# Designing a minibinder against a RimI-like acetylase

The target is the ribosomal protein S18 acetylase RimI-like enzyme from Pseudomonadota.

Target sequence: MQHNSLPGHSSHELEIRRARIEDCVALRALLIDTYRGTWLPQLSVEAAEAFEREDHLGQYVNEAWEQFWIAARDQQVCGMVHWRDDFIEALHVSRTHQGMGIGSRLLELAEQQMAAASVRLFRLETDTFNTQSLAFYRKHGYQEIDRYPDTEWNSDFTTVLMHKQRH

Starting binder sequence: MKTWQERHGEKAERFIEEVRENLDSLSPEERRSFKAFFFFVMQFIGSLDPEVKKEIREVMALL

In silico complex, binder last:
Amino acid sequence: MQHNSLPGHSSHELEIRRARIEDCVALRALLIDTYRGTWLPQLSVEAAEAFEREDHLGQYVNEAWEQFWIAARDQQVCGMVHWRDDFIEALHVSRTHQGMGIGSRLLELAEQQMAAASVRLFRLETDTFNTQSLAFYRKHGYQEIDRYPDTEWNSDFTTVLMHKQRH
Amino acid sequence: MKTWQERHGEKAERFIEEVRENLDSLSPEERRSFKAFFFFVMQFIGSLDPEVKKEIREVMALL
């Protein structure tokens, strides 16, 4: 008799779904961790604390969570995507869950939903200092159409505008 | 009704102007506060006007 029923593996599977109001605490934490991981080394403790007291990212979640889709693994929110019209506003994956295809799954879902709404050109902007981000979007068929280099003072902050045409 | 992205984009435009007008008089704490806000908008407001993003980078290099 073959052992063909392993329903226990579903607890390790990635769930992609619309955000619910009970996800908002975890979504806020995800976005704050993303901000800290990217920019904290460039800020003083005082500035970081002052910025966090204003809670811009909590406001974002509170206003827009109904437009988010999330990825969850082991019932933990580990990624999110948000788009408006033809523009991908946010795509973030927890640093501990990167490299597992979660970003690809979220991006594919966003593109499917945009295409279903008759959007034919998907747009986004990303920064070149994060080479994984550029490689990620290029892998998914996005092409650079413009960039805005920072030529001052050893900064590698260059914004790249990318698009993908859908057939 | 303006979105969260639009409101923060407008705030960024006002802050760019404030930095350029007051650069020599900004305290170190004020400089760091502007940087924190500009990093936030650059990371989280993907629909920000590319020219505004360029101006942000220009003023951040001065801060």

All structures and outcomes here are computed predictions; none comes from an experiment.

## Helix 2 and the adjoining loop

The first round makes F39W in binder helix 2, where Phe39 rests against the target's Trp39, Leu43 and Phe157. Following this mutation, predicted binding is about the same, so the starting design remains the current lead. The new tryptophan meets target Tyr35, Trp39, Leu43, Phe51 and Trp153. This hydrophobic patch seems to accept either aromatic ring.

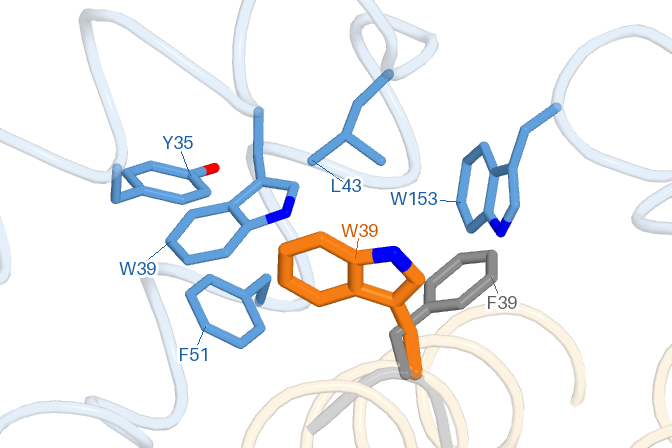
F39W beside target Tyr35, Trp39, Leu43, Phe51 and Trp153, with the old side chain gray, the new one orange and target residues blue. In every panel, a dashed line is a polar contact in that particular model; some don't hold up in repeat predictions, and the text doesn't count them.

Round 2 pairs R32A in helix 2 with I45V in the following loop. Binder Arg32 has no lasting partner, and Ile45 only grazes target Glu89. Together, these mutations greatly strengthen predicted binding, and both are carried forward. Ala32 sits against target Glu46, Val45 still grazes Glu89, and binder Phe39 gains contact with target Tyr35. A small, helix-favoring alanine may let the helix settle better, though neither mutation can be credited alone.

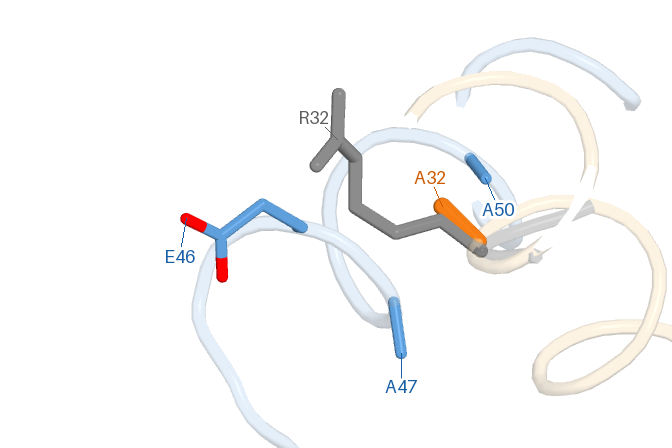
R32A near target Glu46, Ala47 and Ala50.

Round 3 tries K35L in helix 2, where Lys35 lies against target Ala47. This variant is expected to bind far worse than the current lead and is set aside. It cannot be placed reliably on the target, and the old contact does not explain so large a loss.

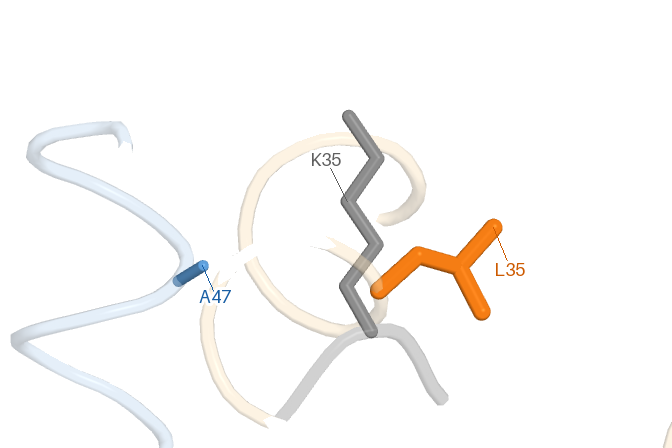
K35L overlaid on the earlier pose, beside target Ala47.

Round 4 combines Q43I and S47V. Gln43, in helix 2, leans on target Trp39 and hydrogen-bonds to it. Ser47, in the loop, touches target Phe87 and makes backbone and side-chain hydrogen bonds with target Glu89. What the pair does is sharply reduce predicted binding. Ile43 contacts target Trp39 and Phe157, and Val47 keeps Phe87, but the hydrogen bonds disappear and binder Phe44 leaves target Tyr60. Nonpolar contact probably cannot replace those polar links.

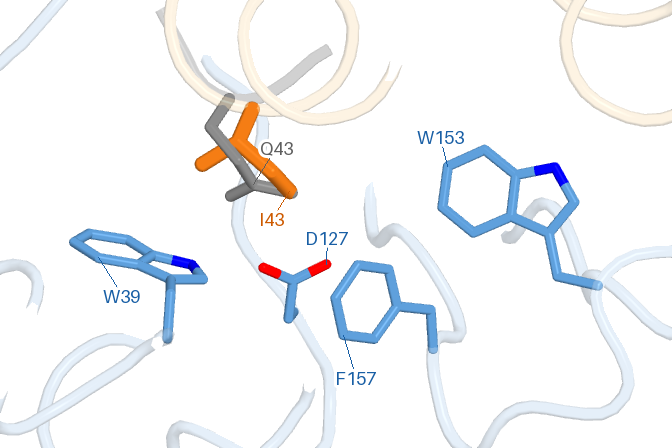
Q43I among target Trp39, Asp127, Trp153 and Phe157.

Round 5 makes R7K and F39E. Arg7, in helix 1, brushes target Glu63, while Phe39 nestles among target Tyr35, Trp39, Leu43 and Phe51. Following these mutations, predicted binding is greatly reduced, and no dependable pose emerges. Burying a carboxylate in a hydrophobic patch is a plausible cost, but R7K may contribute too.

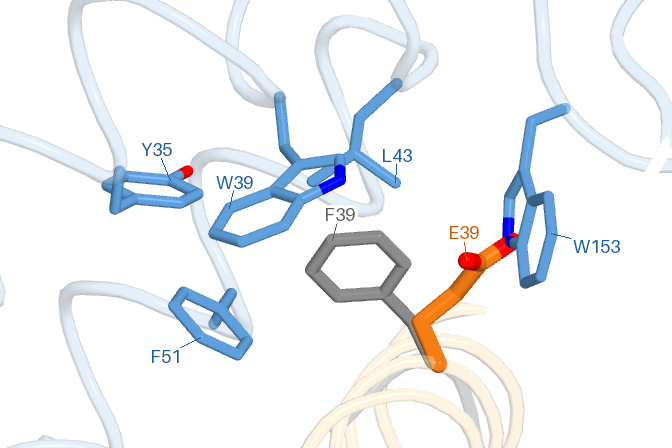
F39E overlaid on the earlier pose, with target Tyr35, Trp39, Leu43 and Phe51.

Round 6 brings A32R and S47G, changing the alanine beside target Glu46 and the serine bonded to target Glu89. These mutations severely weaken modelled binding. Arg32 still touches Glu46 but lies near the target's positive Arg53, while Gly47 only skims target Phe87 and Glu125. Binder Pro50 replaces Arg57 against target Tyr148, and binder Phe44 loses target Tyr60. Charge repulsion and lost hydrogen bonding could both matter.

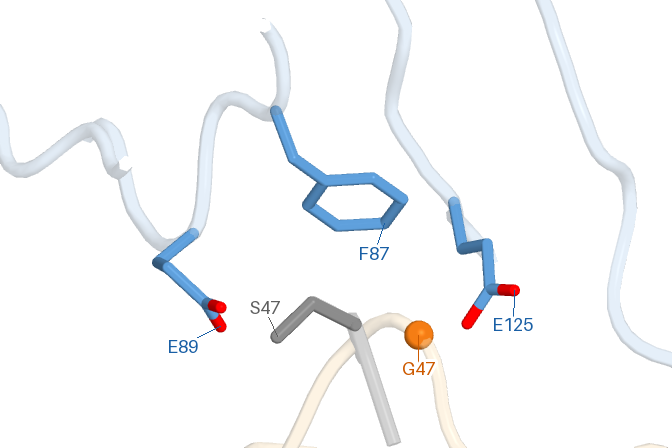
S47G near target Phe87, Glu89 and Glu125.

Round 7 tests K35Y and S47A, where the lysine contacts target Ala47 and the serine engages target Phe87 and Glu89. The variant is predicted to bind far worse, and its placement is uncertain. Alanine lacks serine's hydroxyl and tyrosine adds a bulky ring, so either might be responsible.

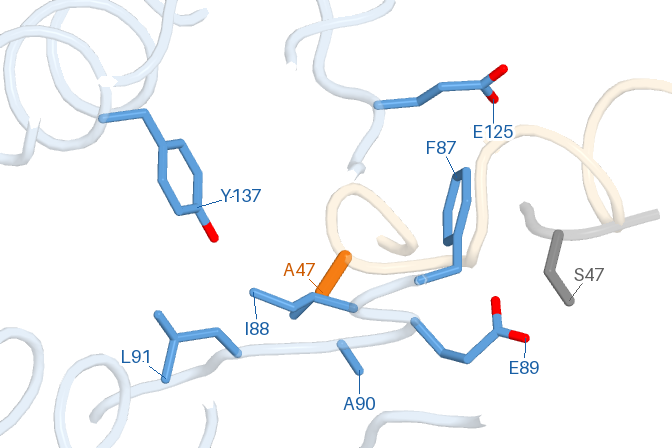
S47A overlaid on the earlier pose, with target Phe87, Glu89 and Glu125.

Round 8 joins G46Y in the loop to M60E in helix 3. Gly46 forms a backbone hydrogen bond with target Glu89, and Met60 lies against target Trp153. Their effect is a steep fall in predicted binding, with no trustworthy pose. The loop may need glycine's small size and flexibility, while Glu60 could be repelled by target Asp150 and Glu152.

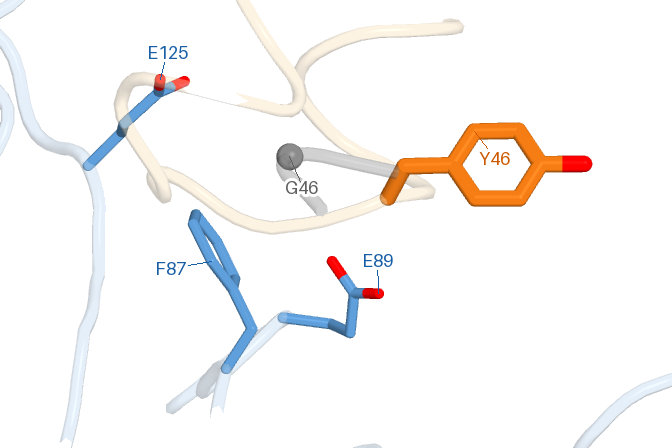
G46Y overlaid on the earlier pose, with target Phe87, Glu89 and Glu125.

## Around the target's Phe51, Trp39 and Glu89

Round 9 makes H8F and A36L. His8, in helix 1, lightly touches target Glu63, and Ala36, in helix 2, fits against target Ala50 and Phe51. Following these mutations, computed binding is much weaker, and the binder has no well-defined position. Leucine may crowd a space suited to alanine, and phenylalanine offers Glu63 no hydrogen bond.

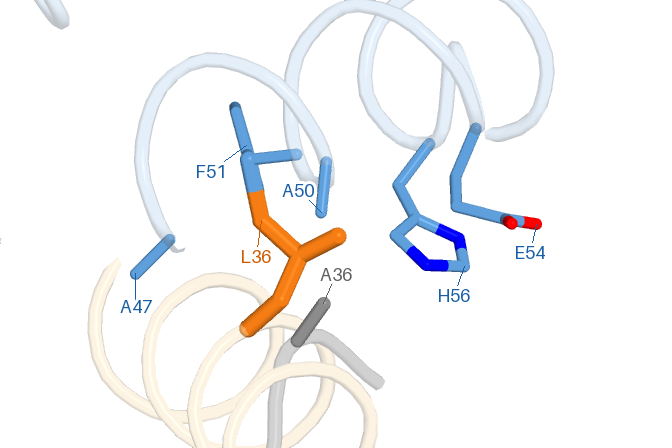
A36L among target Ala47, Ala50, Phe51, Glu54 and His56.

Round 10 introduces M42E and Q43E into helix 2. Met42 has no regular target partner, whereas Gln43 hydrogen-bonds to target Trp39. The pair weakens predicted binding. Glu42 stays clear of the target, and Glu43 preserves the Trp39 interactions but sits close to target Asp127. Repulsion between these carboxylates is a likely cost, although an effect of M42E cannot be excluded.

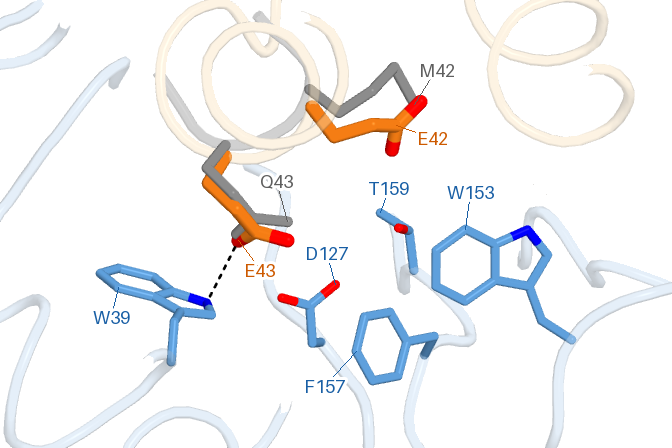
Q43E and M42E with target Trp39, Asp127, Trp153 and Phe157.

Round 11 combines Q5E and A36F. Gln5, in helix 1, touches target Arg84 and hydrogen-bonds to target Glu89, while Ala36 faces target Ala50 and Phe51. This variant is expected to bind far worse, and its contacts cannot be assigned reliably. Phenylalanine, like leucine, may be too large for position 36, and Glu5 may repel Glu89.

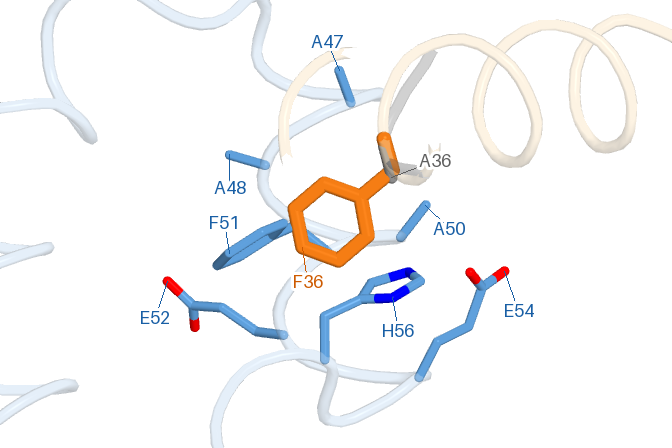
A36F overlaid on the earlier pose, with target Ala50, Phe51, Glu54 and His56.

Round 12 makes S47L alone, replacing the loop serine that meets target Phe87 and Glu89. What S47L does is cut predicted binding sharply. Leucine keeps the Phe87 contact but forms no hydrogen bonds with Glu89, and binder Arg57 shifts from target Tyr148 to Pro149. This round isolates position 47 and suggests that its hydroxyl matters: valine, glycine, alanine and leucine all lack one.

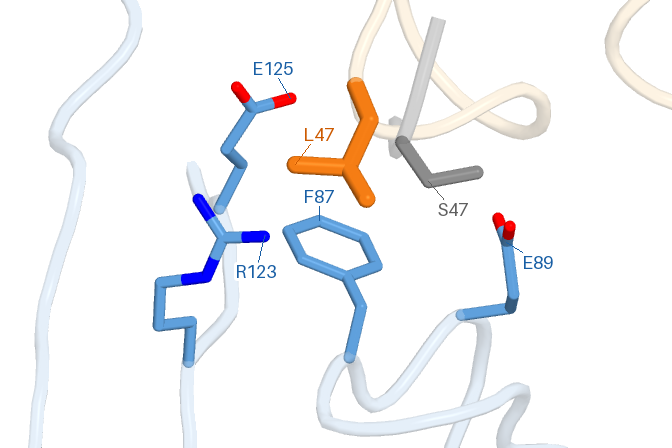
S47L near target Phe87, Glu89, Arg123 and Glu125.

Round 13 pairs Q43S with A61E. Gln43 bonds to target Trp39, and Ala61, in helix 3, rests against target Glu152. Following these mutations, predicted binding is reduced, so the round 2 design is still the current lead. Ser43 makes only glancing contact with target Trp39 and Glu89, and Glu61 has no stable partner. Serine is probably too short here, and glutamate may be pushed away by Glu152.

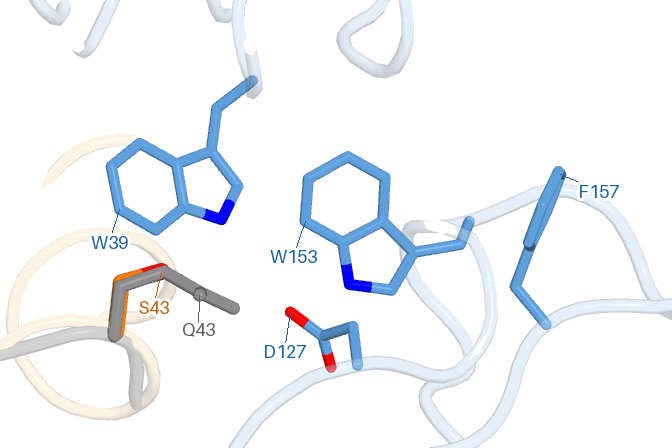
Q43S among target Trp39, Asp127, Trp153 and Phe157.

## The flanking helices

Round 14 makes F15K in helix 1 and M60R in helix 3. Phe15 makes no sustained target contact, and Met60 touches target Trp153. These mutations strengthen predicted binding, and the variant becomes the current lead. Arg60 forms a salt bridge with target Asp150 and lies along Glu152, while Lys15 stays off the interface. A positive charge plausibly suits this acidic target loop, but F15K could also help indirectly.

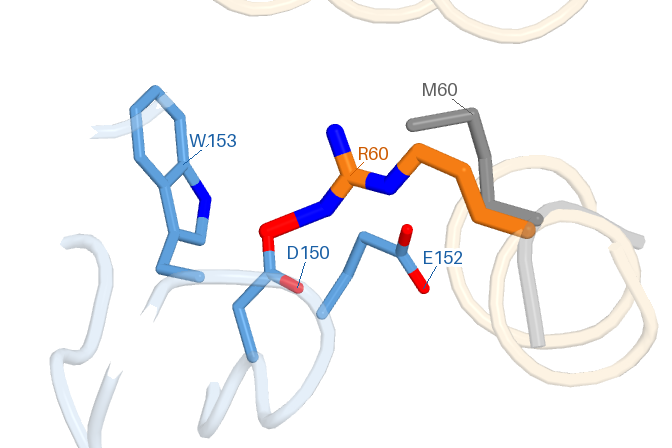
M60R beside target Asp150, Glu152 and Trp153.

Round 15 tries H8Q, where the histidine only just reaches target Glu63. The variant is predicted to bind better, and H8Q joins the current lead. Gln8 hydrogen-bonds to Glu63, and binder Gln5 gains a hydrogen bond to target Gln67. The flexible amide probably positions a donor more easily than histidine does, while the phenylalanine tried earlier has none.

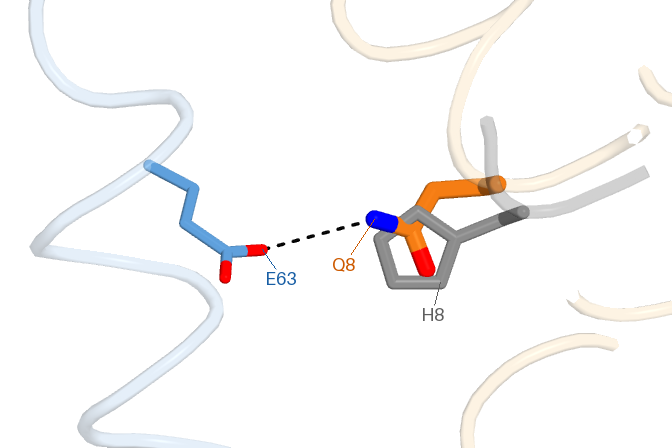
H8Q beside target Glu63.

Round 16 tests W4Y in helix 1, where Trp4 spreads across target Tyr60, Glu63, Ala64 and His82. Its effect is a large drop in predicted binding. No reliable pose is available to inspect, but tyrosine's smaller ring may be unable to cover the same surface.

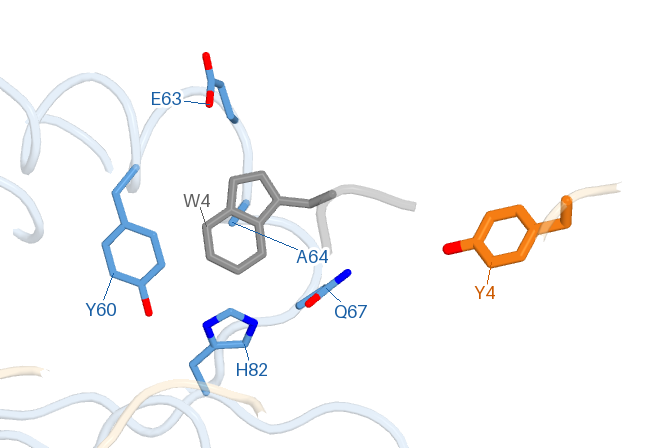
W4Y overlaid on the earlier pose, with target Tyr60, Glu63, Ala64 and His82.

## Helix 2 against the target's Leu57 and Tyr60

Round 17 makes F44I, where binder Phe44 contacts target Trp39, Leu57 and Tyr60. Following this mutation, predicted binding is greatly reduced. Ile44 retains Trp39 and Tyr60 but misses Leu57. Binder Phe39 trades target Tyr35 for Phe157, and binder Arg60 loses target Glu152. New hydrogen bonds, from binder Trp4 to target Glu63 and binder Gln43 to target Asp127, do not compensate. The shorter, branched side chain probably underfills the site.

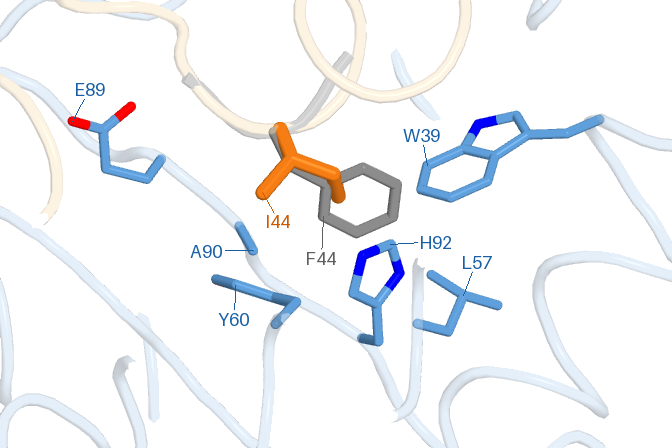
F44I among target Trp39, Leu57, Tyr60 and His92.

## The whole interface

The best design is the round 15 variant, which carries H8Q, F15K, R32A, I45V and M60R. It is predicted to bind far better than the start, with a confidently modelled interface.

Final binder sequence: MKTWQERQGEKAERKIEEVRENLDSLSPEERASFKAFFFFVMQFVGSLDPEVKKEIREVRALL

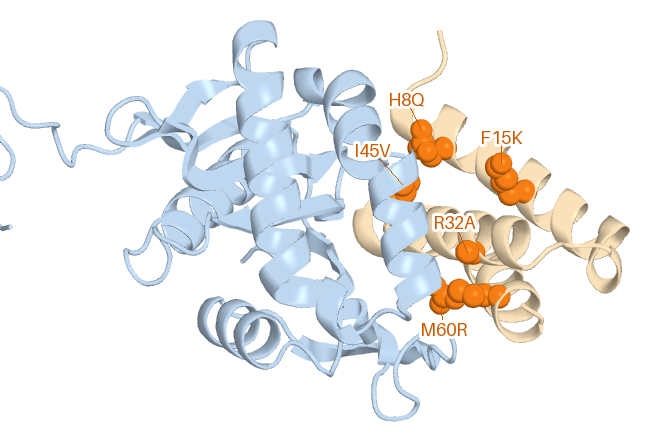
The final complex, with the target pale blue, the binder pale orange and side chains that differ from the start as orange spheres.

The predictions favor an aromatic face on binder helix 2. Position 39 takes phenylalanine or tryptophan against the patch around target Trp39, and position 44 strongly prefers phenylalanine to isoleucine. Binder Phe37 and Phe40 extend this face toward target His56, though neither is varied. On helix 1, position 4 strongly prefers tryptophan to tyrosine.

Around that core, the predictions favor well-matched polar groups. Single mutations support binder Ser47 opposite target Glu89 and binder Gln8 opposite target Glu63, and they favor lysine over leucine at 35. Paired mutations suggest, less firmly, neutral glutamines at 5 and 43, small alanines at 32 and 36, glycine at 46, and arginine at 60 facing target Asp150.

The predictions argue against shrinking the aromatic anchors, replacing hydrogen-bonding side chains with nonpolar ones, and crowding position 36. They also suggest keeping binder carboxylates out of the hydrophobic patch and away from the target's Glu89, Asp127, Asp150 and Glu152.